# Designing a minibinder against a Nocardioides DUF7674 protein

The binder covers a largely helical surface of a DUF7674 domain-containing protein from Nocardioides, where hydrophobic patches lie among charged and polar side chains. All structures here are models, and every effect on binding is predicted from them rather than measured.

Target sequence: MSAEEFTRFAARLAAITSAVGDALEADGEERAPDMEVPVLWMSALGHAVAAVLPTLSEHTQRAVLDLVEDGMASGGELLRTAVATGLLEALAHDMDRSRVPRDLVEPLLGAQSRAYLRAWDEFTLGEPSP

Starting binder, 66 residues: MEKKKEKREKFYEKKKKELKEYKKLIKSGEKDYDKKLKIFSNIFSLFKPFSGNPPFDYFSFFFLLV

Backbone model:
């Protein structure tokens, strides 16, 4: 049930680009979702996205973040939670550390992804991001 | 703002550390419920320094992973 959603998400990502999965493997992580601790796997995925995003074409960048947005908007509760608290918080961390340009990521975010990160910024930083 | 980002960074790193410890417990076949609960308690205590209304509707499902 939940595993199928995660497997489908991973398969859709691989169909868009192999670069994210390649980055995961280079870091010693599995391409396949870890259903025992899905948030941790999705966090690793977020770091991989951040690492490769600057090297992707604009079309591929949009496709990757559109998939993330689909996970937020159309996913079941577990997938949505893992995308939000795993992948998106990993992106916020990497933007804070300048590992990926904030001005590259922010224009690519869909509405649900942007809303989560705004709420996260409000909660952790005390004010919404501009 | 840099001090607030430092606090957020510490939160993220501590959360990741606790999740990695949880993964180690699962992989070792650990059946001690109290050890698993302690990790979740540690994670939720990380929110204490922040004020306001967190987007916690997504965090409540951490317990569904058990």
């Amino acid at each position: 049930m939940s595993a199928e959603e995660f497997t489908r998400f991973a398969a859709r990502l691989a169909a868009i680009t192999s670069a994210v999965g390649d980055a995961l493997e280079a870091d010693g992580e599995e391409r396949a979702p870890d259903m025992e601790v899905p948030v941790l796997w999705m966090s690793a995925l977020g770091h991989a996205v951040a690492a490769v995003l600057p090297t992707l074409s604009e079309h591929t960048q949009r496709a990757v973040l559109d998939l993330v947005e689909d996970g937020m908007a159309s996913g079941g509760e577990l997938l949505r939670t893992a995308v939000a608290t795993g992948l998106l918080e990993a992106l916020a961390h990497d933007m804070d550390r300048s590992r990926v340009p904030r001005d590259l990521v922010e224009p690519l975010l869909g509405a649900q992804s942007r809303a989560y990160l705004r709420a996260w910024d409000e909660f952790t930083l005390g004010e919404p991001s501009p | 703002m840099e001090k607030k980002k430092e606090k957020r960074e510490k939160f993220y790193e501590k959360k990741k550390k606790e999740l990695k410890e949880y993964k180690k417990l699962i992989k070792s076949g650990e059946k001690d419920y109290d050890k698993k609960l302690k990790i979740f308690s540690n994670i939720f205590s990380l929110f204490k320094p922040f004020s306001g209304n967190p987007p916690f509707d997504y965090f409540s499902f951490f317990f569904l992973l058990v």

Every swap is made in the binder, and each mutant is compared with the current lead, initially this starting design.

## M1→F/F11→Y/Y12→L/F50→Y

Binder Y12, in helix 1, hydrogen-bonds to target S43 and H47 and packs against H47, E89, A90 and H93. M1 touches target L125, F11 touches W120, and F50 touches F123 and T124. Do these swaps cost affinity?

Yes, predicted affinity falls. The three new aromatics keep those partners, but L12 reaches only target H93, making the missing tyrosine a likely cause.

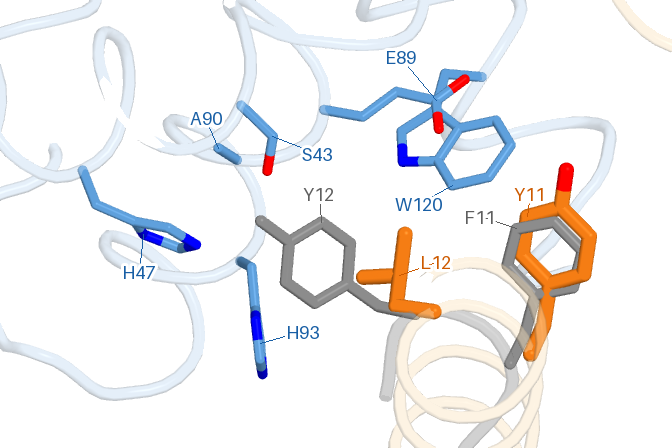
Y12→L and F11→Y near target S43, H47, H93 and W120, with old side chains gray, new ones orange and target residues blue. The close-ups each come from a single predicted structure, whose polar contacts are dashed; the text goes by what most predictions agree on, which may be fewer bonds.

## K15→N/P55→M/F59→K/F62→V

Binder K15 forms a salt bridge with target E89 and hydrogen-bonds to the T85 backbone. Loop residue P55 rests against target Y116, A119, W120 and F123, while F59 and F62 lack steady contacts. Does this set strengthen or weaken the complex?

It weakens it greatly in the prediction, leaving no reliable binding position. Losing the salt bridge, the proline's fit or internal packing could each contribute.

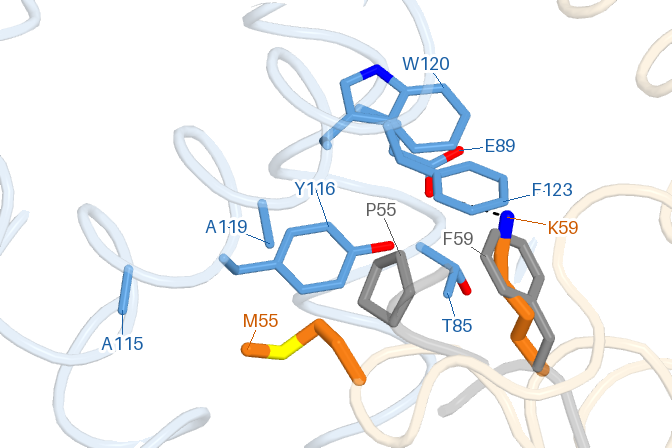
P55→M and F59→K with target T85, E89, Y116, W120 and F123.

## Y12→V/L65→F

Binder Y12 spans target S43, H47, E89, A90 and H93, whereas L65 in helix 3 only grazes E36. What is the expected effect?

Binding is expected to diminish sharply. F65 gains target V37, P38 and V39, but V12 retains only H93. Valine is probably too short for this site, and it cannot replace the hydroxyl.

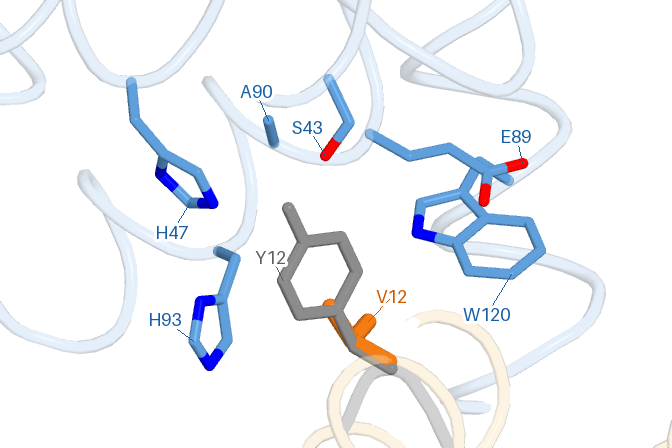
Y12→V with target S43, H47, E89, A90 and H93.

## F11→L/F61→L

Binder F11 lies against target W120, and F61, in helix 3, against T81. Is this mutant a stronger or weaker binder?

Much weaker, by prediction, with no dependable docked structure. Either ring may support the interface or the binder's own fold.

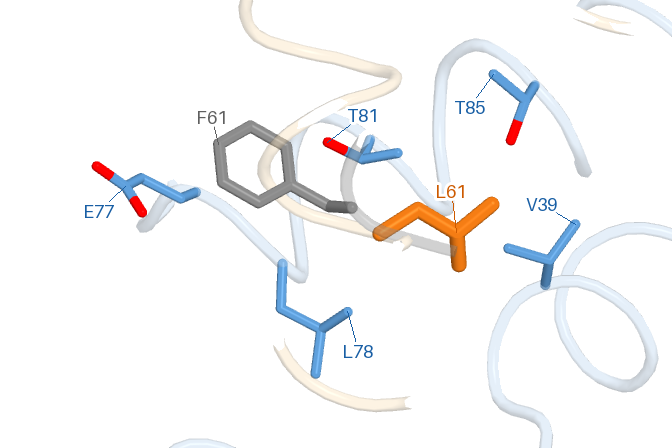
F61→L with target V39, T81 and T85.

## R8→V/F62→I

Binder R8, in helix 1, forms salt bridges with target D96 and D121, hydrogen-bonds to T124 and packs against W120, T124 and L125. F62 has no steady partner. Is this an improvement?

No, it is a large predicted step backward, and the model finds no convincing placement. Valine lacks the reach and charge to join the two aspartates, which probably matters.

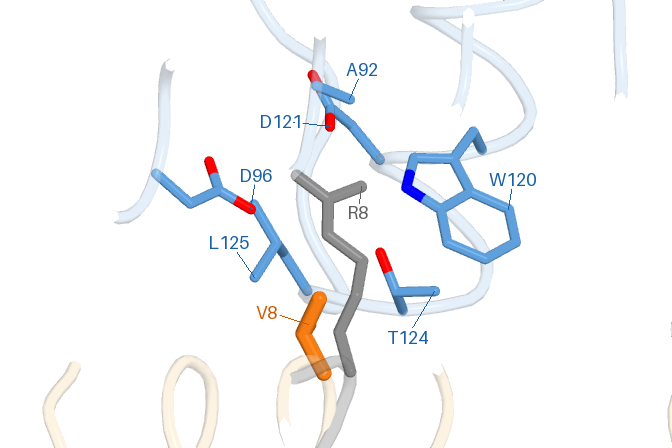
R8→V with target D96, W120, D121, T124 and L125.

## E9→I/S45→N

Binder E9, in helix 1, packs against target H93 and R97 and forms a salt bridge with R97. S45, in helix 2, has no steady contact. Do we lose affinity?

No, we gain it in the prediction, and this mutant becomes the current lead. I9 lies against target H93, D96 and R97, while binder E13 takes over the salt bridge. N45 has no steady contact either. Added nonpolar packing with the charge pair preserved may explain the gain, despite lost hydrogen bonds to target S43 and H93.

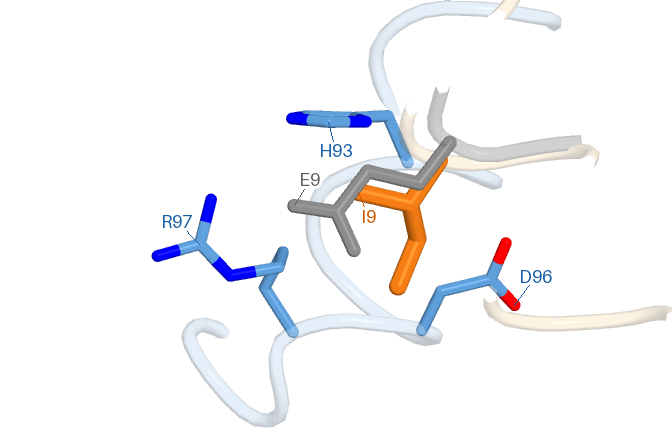
E9→I with target H93, D96 and R97.

## N53→L/P55→F

Binder N53 brushes target F123, and P55 nestles against Y116, A119, W120 and F123. Do these loop swaps strengthen or weaken the complex?

They are predicted to weaken it greatly. The binder shifts, and although L53 reaches target Y116 and F123, F55 only skims Y116. Compact, rigid proline may fit this aromatic patch better than larger side chains.

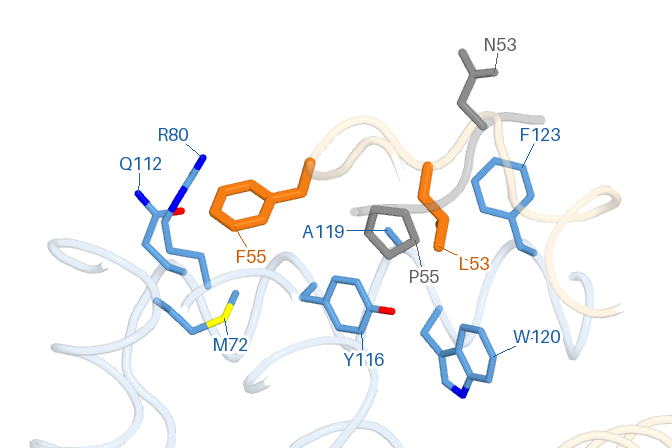
P55→F and N53→L near target Y116, W120 and F123, with the old binder overlaid on the new pose.

## Y12→R/L19→I

In the current lead, Y12 hydrogen-bonds to target H47 and packs against H47, E89, A90 and H93. L19, further along helix 1, covers target V39 and L40. What effect should we expect?

Binding is expected to drop steeply, and no trustworthy complex emerges. Flexible, charged arginine may be a poor substitute for a flat ring, though I19 could share the blame.

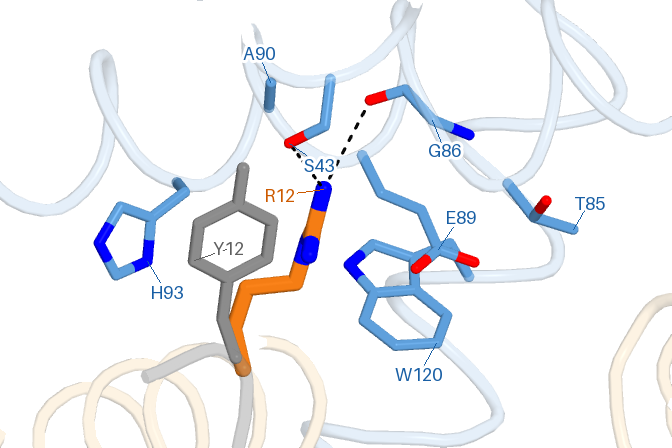
Y12→R with target S43, E89, A90 and H93.

## K16→Y/F61→M

Binder K16 lightly touches target L40 and H47, and F61 now sits against V39 and T85. Would you call the mutant stronger or weaker?

Neither: predicted binding is comparable, and the current lead stays. Y16 packs against target L40 and S43, while M61 keeps both partners and adds T81. Methionine appears able to stand in for the ring, at least alongside Y16.

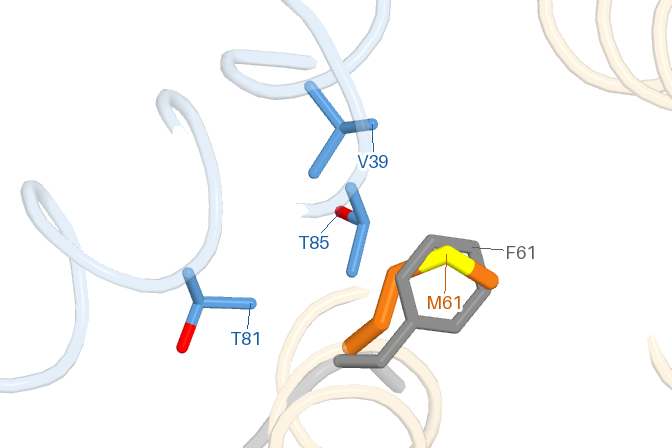
F61→M with target V39, T81 and T85.

## F50→M/D57→S

In the binder's loop, F50 rests on target F123 and T124, and D57 sits near the like-charged E77. Does this mutant improve on the current lead?

No, it is a predicted step backward. S57 hydrogen-bonds to target E77, and M50 reaches Y116, A119, W120 and F123. However, binder R8 loses its contact with target W120, and binder F47 its contact with F123. This rearrangement may outweigh the relieved repulsion.

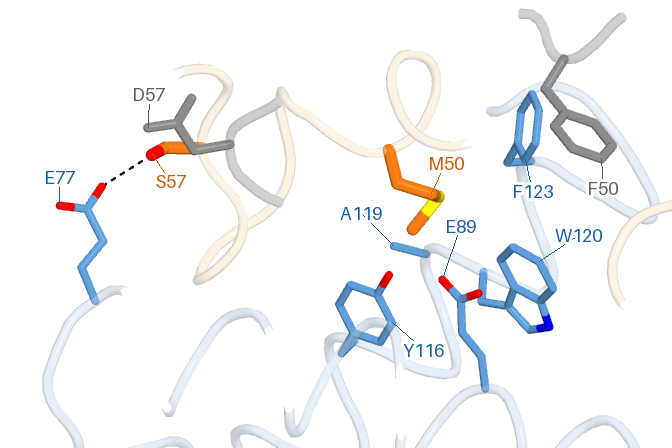
F50→M and D57→S near target E77, W120 and F123, with the old binder overlaid on the new pose.

## K5→E/R8→I

Binder K5 touches target D96 near the positive R102, and R8 bridges D96 and D121. Do these swaps cost affinity?

Yes, predicted affinity falls sharply, with no credible binding position. As with valine, a branched hydrophobe at position 8 cannot pair with the aspartates, and E5 may add repulsion from target D96.

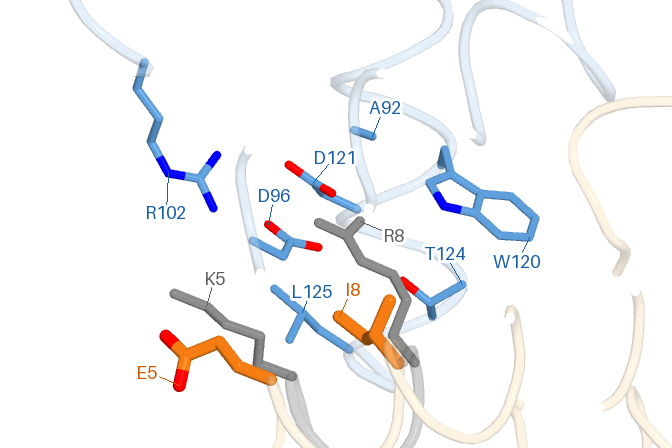
R8→I and K5→E with target D96, R102, W120 and D121.

## K5→L/E13→D/K23→R/F63→Q

Binder K5 touches target D96 near R102, and E13 touches H93 and pairs with R97. K23 pairs with target D34 and lies across V37 and L40, while F63 touches L78. Is the complex strengthened or weakened?

Strengthened, by prediction, so this becomes the current lead. L5 keeps target D96 without the charge conflict with R102. D13 trades its salt bridge for a hydrogen bond to H93, R23 switches to E29 while retaining its packing, and Q63 only grazes L78. Reduced repulsion may help, but no swap is isolated.

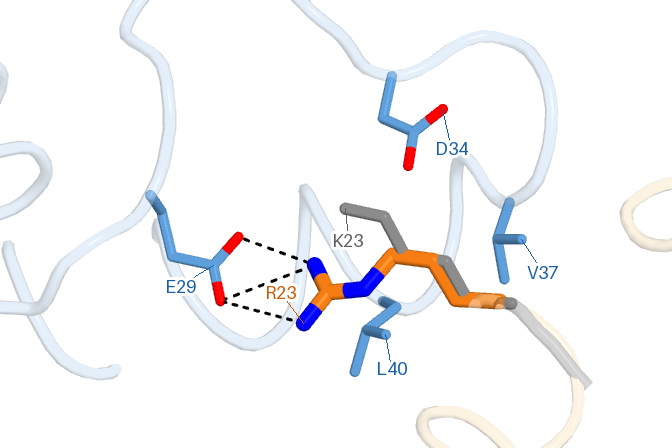
K23→R with target E29, D34, V37 and L40.

## F47→Y/L64→M

Binder F47, in helix 2, lies against target W120 and F123. L64, in helix 3, contacts target P38, L78, T81 and A82. What is the expected effect?

Binding is expected to improve, and both swaps join the current lead. Y47 keeps its aromatic partners, and M64 exchanges target L78 for V39. Binder Y12 regains its hydrogen bond to target S43, and binder K16 gains one to H47. Flexible methionine may let the helices settle more snugly.

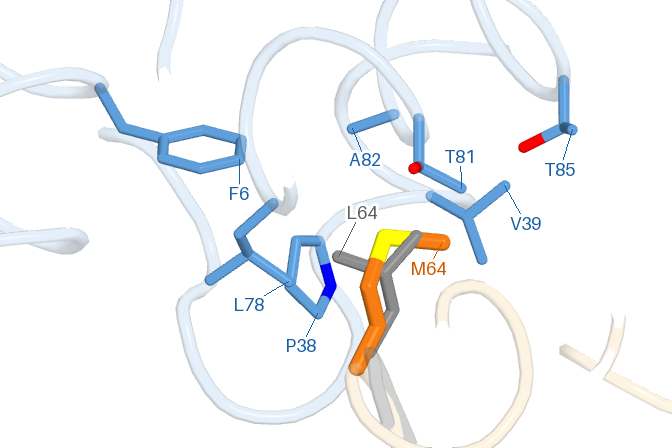
L64→M with target P38, V39, L78, T81 and A82.

## Y12→K/F50→M/G52→T/L65→M

Binder Y12 again hydrogen-bonds to target S43 and H47. F50 rests on target F123 and T124, G52 brushes F123, and L65 touches V37. Is the result stronger or weaker?

Much weaker, as modelled. Both methionines keep the old contacts, and T52 has no steady partner. K12 preserves both hydrogen bonds but loses packing against target H47 and E89, suggesting that polar contacts alone are insufficient.

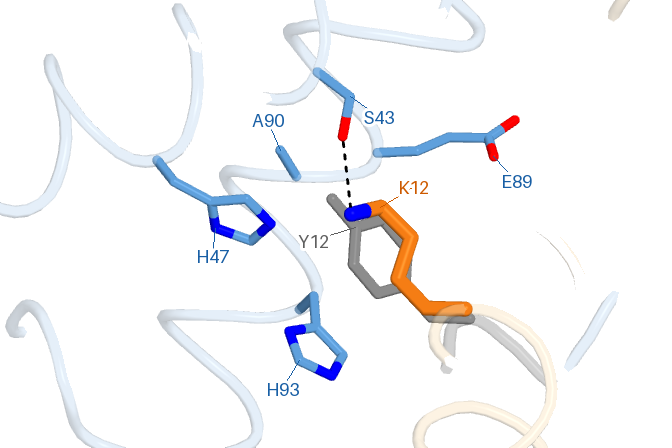
Y12→K with target S43, H47, E89, A90 and H93.

## F50→H/P54→W/S60→H/M64→W

Binder F50 and P54 both touch target F123. S60 hydrogen-bonds to target E77 and touches T81, and M64 covers P38, V39, T81 and A82. Is this an improvement?

No, it is a large predicted step backward. H50 loses target T124, H60 loses T81, and W54 only grazes Y116, while W64 trades A82 for L78. Binder P55 also leaves target W120 and F123, so the added bulk probably disturbs the loop's fit.

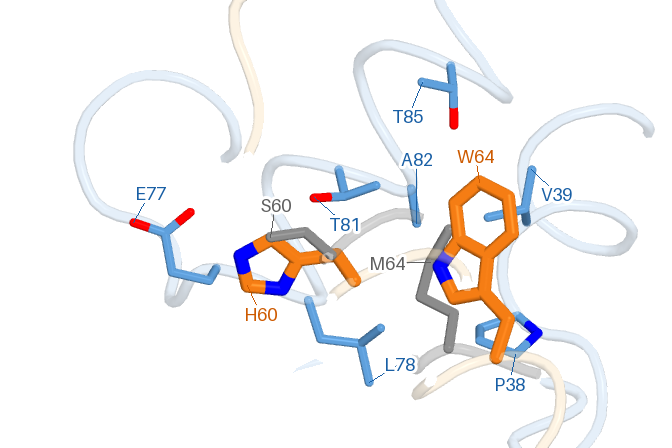
M64→W and S60→H with target P38, V39, E77, L78 and T81.

## L5→M/I9→M/Y12→F/F50→R

Binder L5 touches target D96, and I9 touches H93, D96 and R97. Y12 hydrogen-bonds to target S43 and H47, and F50 covers F123 and T124. Do we lose affinity?

Yes, predicted affinity falls steeply. The methionines keep the same partners, and F12 retains the ring's packing but neither hydrogen bond. The hydroxyl probably matters, although R50 also loses target T124.

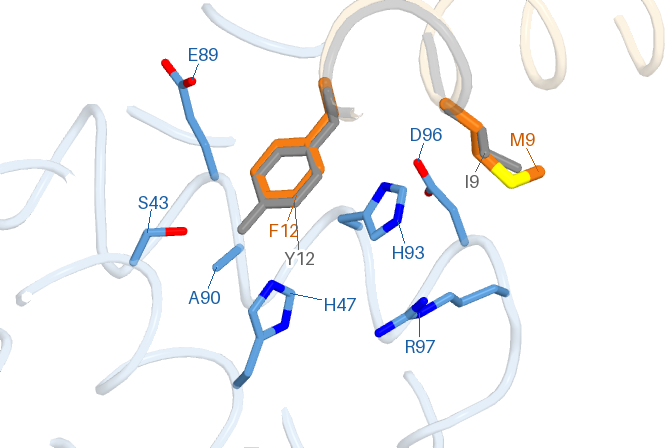
Y12→F and I9→M with target S43, H47, H93, D96 and R97.

## K4→E/Y12→I

Binder K4 packs against target L125 and hydrogen-bonds to its backbone, while Y12 sits among S43, H47, E89, A90 and H93. Do these swaps strengthen or weaken the complex?

They weaken it greatly in the prediction. E4 barely reaches target T124 and L125, and I12, like leucine and valine, holds only H93. Both losses plausibly contribute.

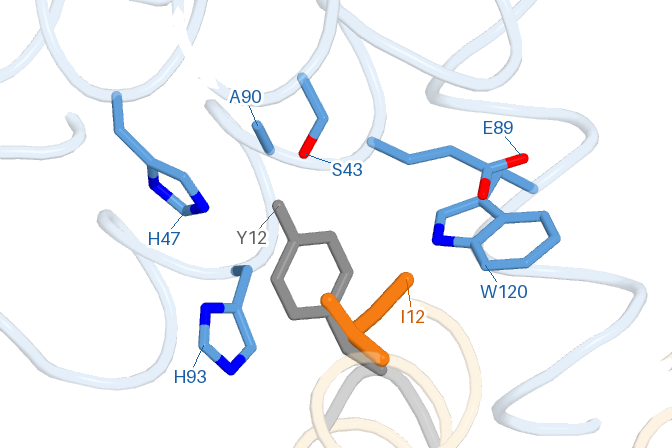
Y12→I with target S43, H47, E89, A90 and H93.

## The best design and what this target wants

The best design carries K5→L/E9→I/E13→D/K23→R/S45→N/F47→Y/F63→Q/L64→M. Its modelled interface is confident, and it is predicted to bind far better than the start.

Final sequence: MEKKLEKRIKFYDKKKKELKEYRKLIKSGEKDYDKKLKIFSNIFNLYKPFSGNPPFDYFSFFQMLV

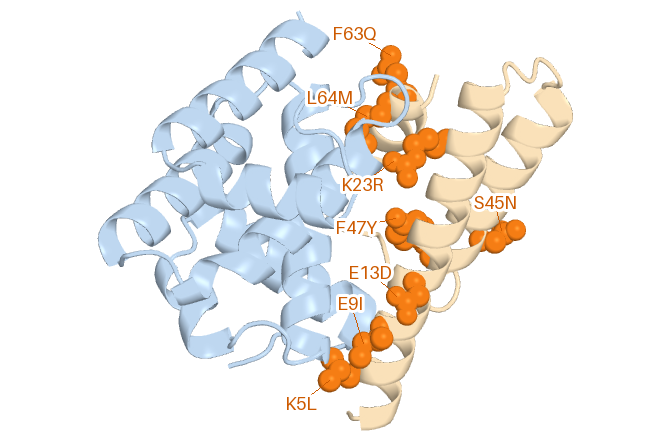
The final complex, with the target pale blue, the binder pale orange and side chains that differ from the start as orange spheres.

Every mutant combines swaps, so preferences at single positions are inferences. In binder helix 1, the predictions favor R8 between target D96 and D121, and Y12, whose ring packs against H47, E89, A90 and H93 while its hydroxyl reaches S43 and H47. Every mutant replacing either fares worse. They also favor nonpolar side chains at binder positions 5 and 9, and positive ones at 4, 15 and 23, facing the target's L125 backbone, E89 and E29 respectively.

The target's patch around W120 and F123 suits aromatics at binder positions 11, 47 and 50 and compact prolines at 54 and 55. The surface around target P38, V39 and T81 suits methionine at binder position 64 and accepts phenylalanine or methionine at 61.

The predictions argue against branched hydrophobes at binder positions 8 and 12, giving up either the ring or the hydroxyl of Y12, replacing F50, and crowding the proline loop with bulky side chains.